Student: The target is the ribonuclease P protein component from Oscillospiraceae: MLFTVALKDNKAFNRCFKTGNYCSCSMVTAYFTQNGTAQSRVGISVSKKVGNAVARNRAKRIIRAAYRLHESSFPIGCDIVFVAREDINGKKEQDISAFIEKRLLPVLAEPEAFKRRSGNKRRKKTDKGGKFAKPKKSADKQ

The starting minibinder is: NVEKELREQFSKVDKKHDKSFEKLIKELVKLVEKMAKAAKKGDKKKFRKYFRKAAEVMYNYFKKNGLWPYSKQVQKVVKFIIKYALSQ

Folding the sequences together gives this model.
């Protein structure tokens, strides 16, 4: 790692999970949030479904290696937590590297990347979805 | 020249170029040169130390001046600083 330190405490992991936005594929989910400092931090969590200690350590190793390859392209002052999913079994560092390059980094470059997830979950994606969607927020509010 | 390149990269982010901007550029040049010296010696500990200071200086400047510290232009500056120092 050039300048990124390990994310060590459970509070920081939980903050990423609860308030961070995320970018996902079948192998891994990356949660990310601003940490209010200039220090970049990275954490890795591995689902128990990935397997035994050997499989889980391998998952950590390939994620860590892929992150190191792209470290200079990540924003400063960002907390990122990678959660390895079961499909990571049989994948290689190159597969994680491709996810980072082609999906994660473009998402992180967007102005909306660090808006809190709870603020986005109520986008009313369905309130207009049906022809009868104008149900009348008035009817619901009483 | 590292100073010239830093000014070019930052001109895409900050258009004011006042005294605080000049202070930023001077401090970054010093830190980047220290990073380059550390890289040339293979001193990874000092390289990380000076980069962290440079990142802090940039982050605090953008935050103080209401600029978006995660913009693509900021990431280009960070990438340039790292590449320059490692190429020395």

All structures and binding effects here are predicted from modelled interfaces, not measured.

What do F51M, Y70E and V78L together do to the interaction?

Tutor: They are predicted to loosen it, so the starting design remains the reference. Binder Y70 lies against target Q34, P75, G77 and F114 and hydrogen-bonds to the G77 backbone; glutamate keeps only Q34, with a hydrogen bond there. M51 adds target L2, and L78 trades target I76 for F3. Losing the broad ring may hurt, but the mutations aren't separated.

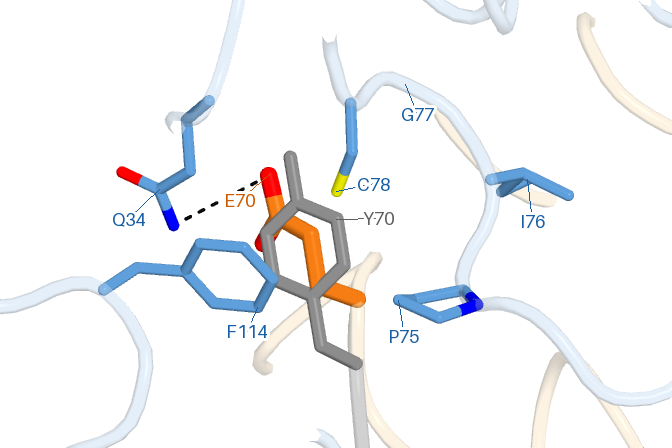
Y70E near target Q34, P75, G77 and F114, with the old side chain gray, the new one orange and target residues blue. Dashes in these pictures mark polar contacts in a single prediction; some don't hold up in repeat predictions, and the text doesn't count them.

Student: Is the binder worse than the reference after E56K and Y59Q?

Tutor: Yes, it is predicted to bind worse. Binder Y59, on helix 3, covers target G36, T37, A38 and I76, while glutamine reaches only T37, and the pose shifts. Position 56 contributes little contact either way, so I suspect the missing ring.

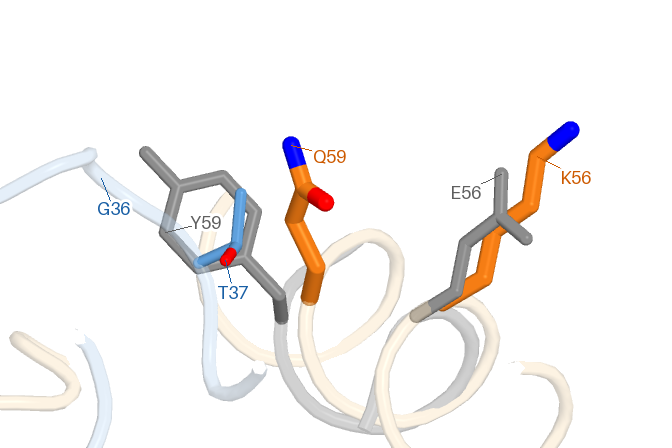
Y59Q and E56K by target G36 and T37, with the old binder laid onto the new pose.

Student: What's the likely effect of R52N?

Tutor: Likely a gain in binding, and this candidate becomes the reference. Binder R52 only grazes target F3, V5 and Q39, and asparagine just brushes F3 and Q39. Elsewhere, binder Y70 gains a hydrogen bond to the target's G36 backbone, while binder R48 stops packing against target L2. Perhaps the shorter, neutral side chain lets the binder seat better.

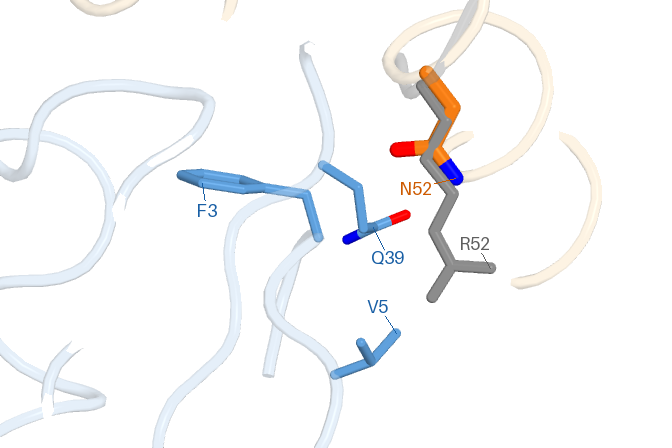
R52N beside target F3, V5 and Q39.

Student: Which way does binding move with F51V, Y70D and V78A?

Tutor: Sharply downward in the prediction, with no reliable placement on the target. In the reference, F51 meets target F3, V78 meets target I76, and Y70 rests on target Q34, I76 and G77 while hydrogen-bonding to the G36 and T37 backbone. Shrinking all three plausibly removes too much interface.

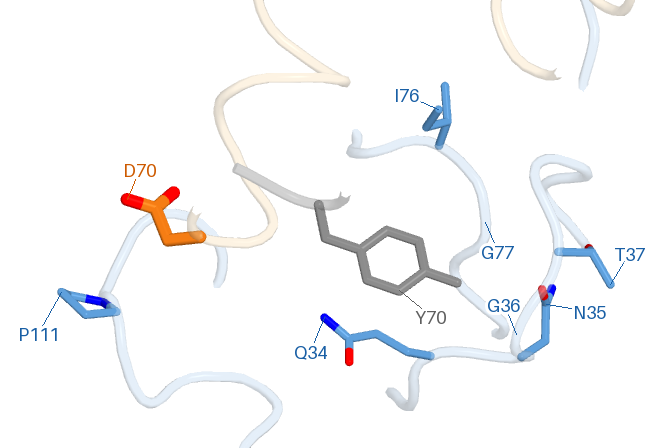
Y70D near target Q34, G36, T37 and I76, with the variant laid onto the earlier design's pose.

Student: Is the A55L variant stronger or weaker than the reference?

Tutor: Much weaker, as modelled. Binder A55, on helix 3, sits against target I76. Leucine touches both I76 and F3, but binder V74 loses its hold on I76. The space seems too tight for leucine, so its extra contact may cost a neighbor's fit.

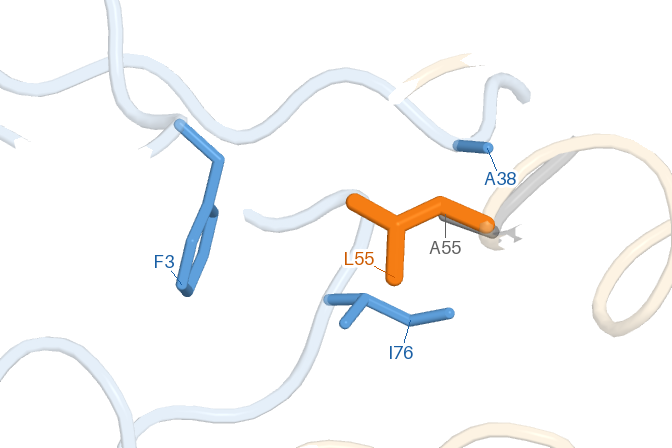
A55L among target F3, A38 and I76.

Student: What does F51W do to the interaction?

Tutor: Nothing notable; the predicted interaction holds, and the reference stays. Tryptophan keeps target F3 and adds I76, but binder A55 loses I76, and binder Y59 and Y70 lose their hydrogen bonds to the target's G36 backbone. New packing may roughly offset those losses.

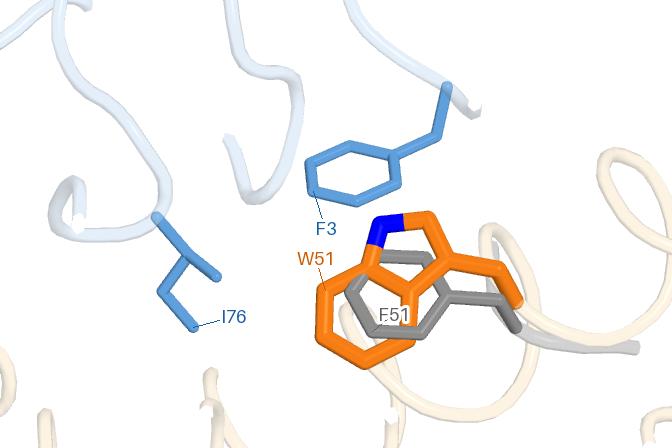
F51W next to target F3 and I76.

Student: Do F51A and E56H make a worse binder?

Tutor: Yes, a far worse one by prediction. Histidine gains packing against target A38 and Q39, but alanine scarcely reaches target F3, and binder Y59 and Y70 lose their bonds to target G36. Leaving F3's hydrophobic ring poorly covered is a plausible cause, though histidine could contribute.

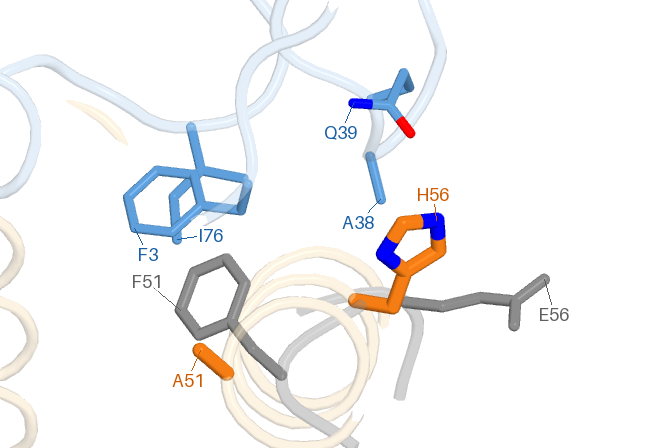
E56H and F51A near target F3, A38, Q39 and I76.

Student: What should I expect from F51Y, A55R and Y70R?

Tutor: Likely a large loss in binding, and the model cannot settle on a pose. Arginine brings bulk and charge to A55's snug spot by target I76, and also replaces the Y70 ring, while F51Y adds a hydroxyl near target F3. Any of these could be unfavorable.

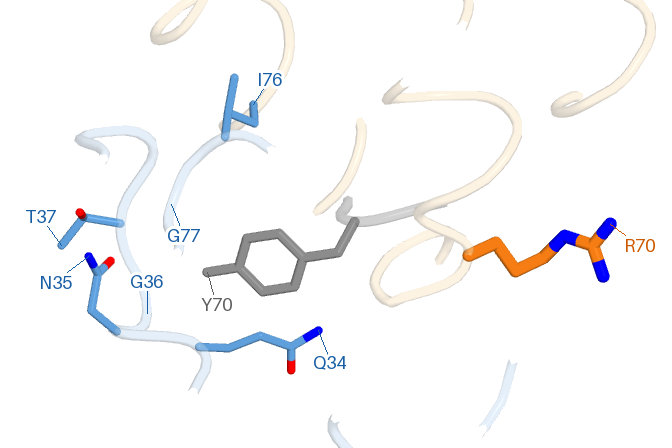
Y70R near target Q34, G36, T37 and I76, with the variant laid onto the earlier design's pose.

Student: In which direction do A55M and I82L take binding?

Tutor: Steeply downward, the model suggests. M55 still touches target I76, and L82, on helix 4, keeps target F3 and S72. However, binder V74 loses I76, as with A55L, and Y70 loses its bond to target G36. Crowding at 55 would fit, although I82L isn't cleared.

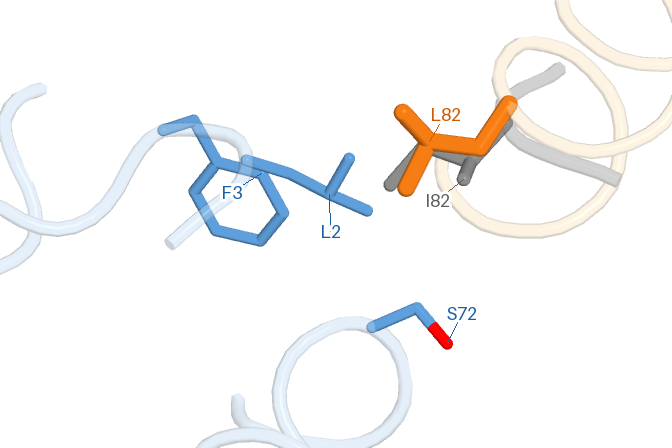
I82L beside target L2, F3 and S72.

Student: Is A55G stronger or weaker than the reference?

Tutor: Far weaker in the prediction. Glycine hardly reaches target A38 and I76, and binder V74 again loses I76. Glycine also tends to destabilize helices. With both larger and smaller residues faring badly, alanine's methyl appears to be just the size this spot takes.

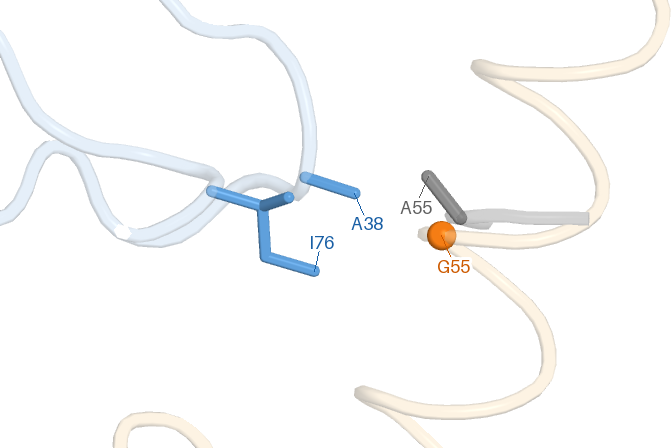
A55G by target A38 and I76.

Student: What do R48M, E56A and Y70S do to the interaction?

Tutor: They are predicted to loosen it greatly, leaving no trustworthy pose. Binder R48 hydrogen-bonds to the backbone of target M1 and L2, which methionine's side chain cannot do, and serine lacks Y70's ring and reach. E56 has little contact to lose, so the other two are likelier causes.

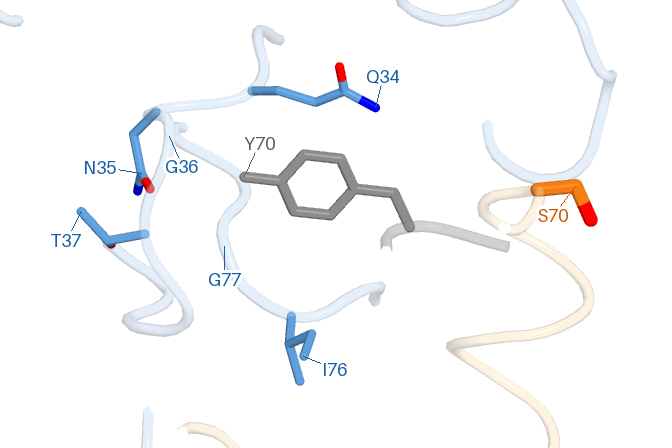
Y70S near target Q34, G36, T37 and I76, with the variant laid onto the earlier design's pose.

Student: Is the binder worse after M35I and F51M?

Tutor: No, it is predicted to bind better and becomes the reference. M51 keeps target F3, binder N52 now packs against F3 and hydrogen-bonds to its backbone, and binder I82 gains target L2. Flexible methionine may let these neighbors settle closer. Position 35, on helix 2, has no lasting target contact either way, but could act through the fold. F51M also appeared in the weaker first candidate, so its benefit alone is unproven.

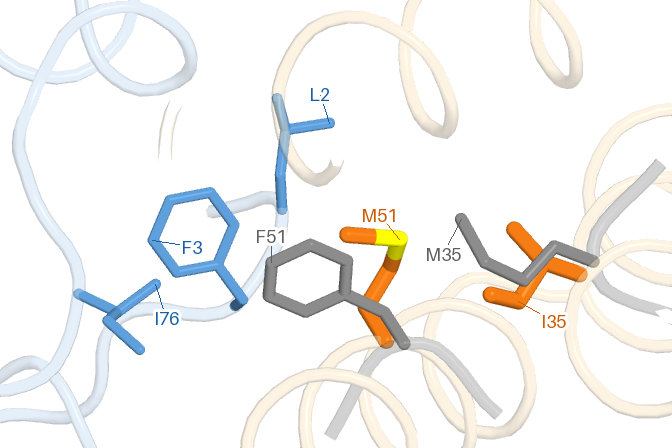
F51M and M35I, with target L2, F3 and I76.

Student: What's the likely effect of D14N, W68Y and I82V?

Tutor: Likely a gain in binding, and all three carry into the new reference. In the binder's loop, W68 only skims target Q34, whereas tyrosine hydrogen-bonds to it. V82 keeps target S72 but gives up L2 and F3, while binder Y59 gains target I76 and binder Q75 gains target S73. Position 14 makes no stable contact. The new bond may help, but no mutation is isolated.

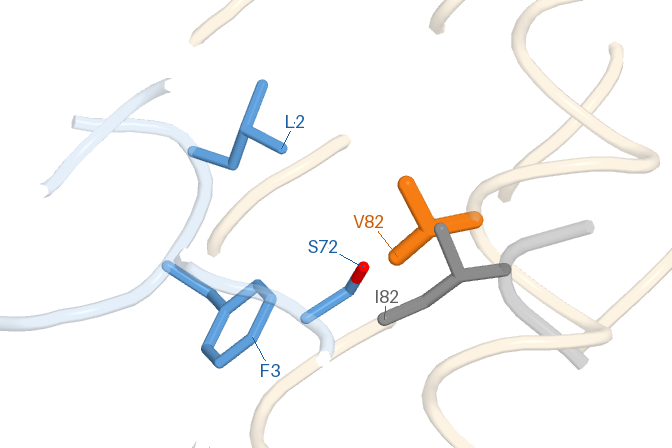
I82V near target L2, F3 and S72.

Student: Which way does binding go with F47Y?

Tutor: Downward, by prediction. Both rings lie against target L2, and binder K79 even gains target S73, so the contacts don't explain it. Possibly the hydroxyl is unwelcome in greasy surroundings.

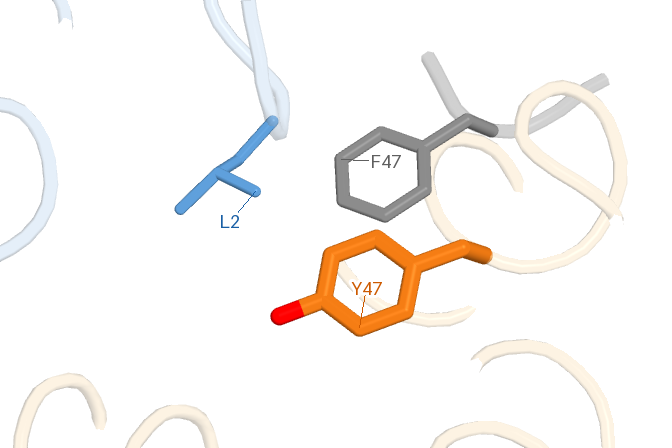
F47Y against target L2.

Student: Do Q75M and K79R make it stronger or weaker than the reference?

Tutor: Weaker, as computed. Binder Q75, on helix 4, hydrogen-bonds to the backbone of target S72 and S73; methionine loses those bonds and keeps only packing against target P75. R79 adds S73 to its S72 contact, but the gains apparently don't compensate. Exposed backbone here probably prefers a polar partner.

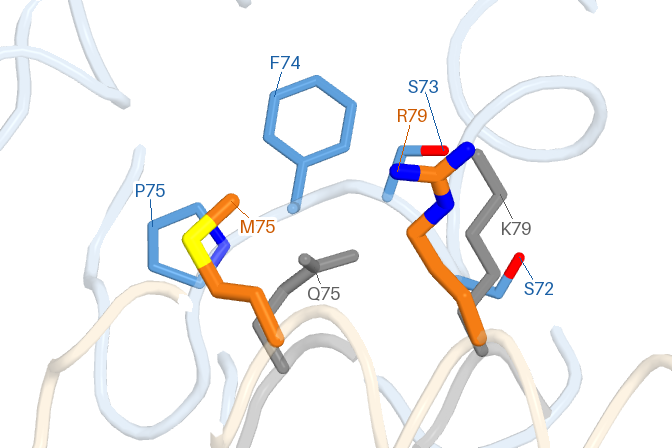
Q75M and K79R along target S72, S73, F74 and P75.

Student: What do N52R, P69A and V78L do to the interaction?

Tutor: They loosen it severely in the model, which finds no convincing pose. The mutations remove the asparagine bonded to target F3's backbone, enlarge V78, now also against F3, and replace a loop proline that may steady Y70. Arginine at 52 was less favorable before, but it cannot take all the blame.

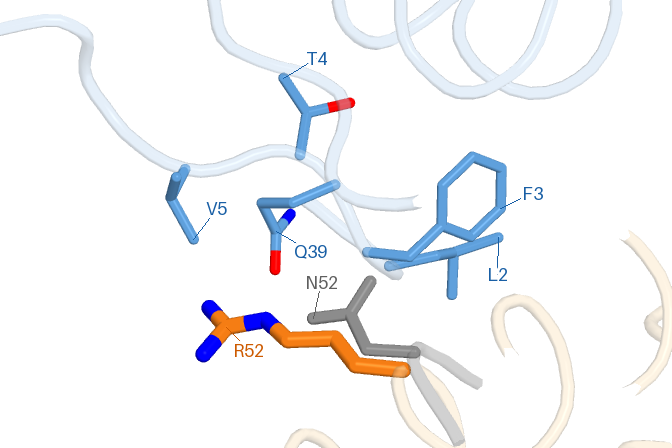
N52R near target L2, F3, V5 and Q39.

Student: Is the binder worse after F47Y and Y70D?

Tutor: Yes, far worse by prediction, with no dependable pose. F47Y alone causes a smaller loss, which points to Y70D for the further drop. Short, charged aspartate probably cannot both cover target Q34, I76 and G77 and reach the G36 and T37 backbone.

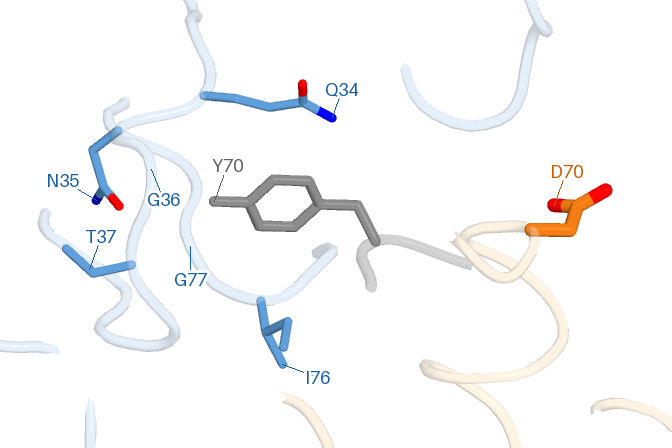
Y70D near target Q34, G36, T37 and I76, with the variant laid onto the earlier design's pose.

Student: Which design is best overall?

Tutor: The one carrying R52N, M35I, F51M, D14N, W68Y and I82V. It is predicted to bind far better than the start, with a confidently modelled interface: NVEKELREQFSKVNKKHDKSFEKLIKELVKLVEKIAKAAKKGDKKKFRKYMNKAAEVMYNYFKKNGLYPYSKQVQKVVKFIVKYALSQ

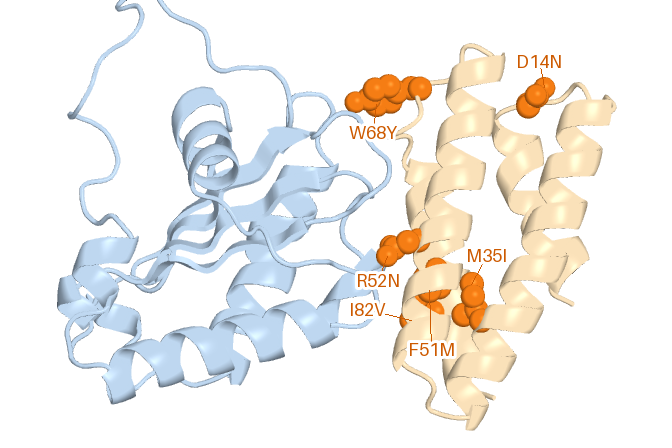
The whole final complex, target pale blue and binder pale orange, with side chains that differ from the start as orange spheres.

Student: What does this target want from a binder?

Tutor: The predictions favor hydrophobic cover for target L2, F3 and I76, from binder F47, M51, V74 and V78, with alanine at 55. Around that, they favor partners for exposed target backbone: binder N52 for F3, Y59 and Y70 for the G36–T37 loop, and Q75 for S72 and S73. Binder Y68 suits target Q34, and V82 suffices beside target S72.

They disfavor resizing 55 or adding a hydroxyl at 47. On evidence from combined mutations, also avoid small residues at 51, losing the tyrosine at 59 or 70, and a nonpolar residue at 75. Extra contact seems to help little when it disturbs a neighbor's fit.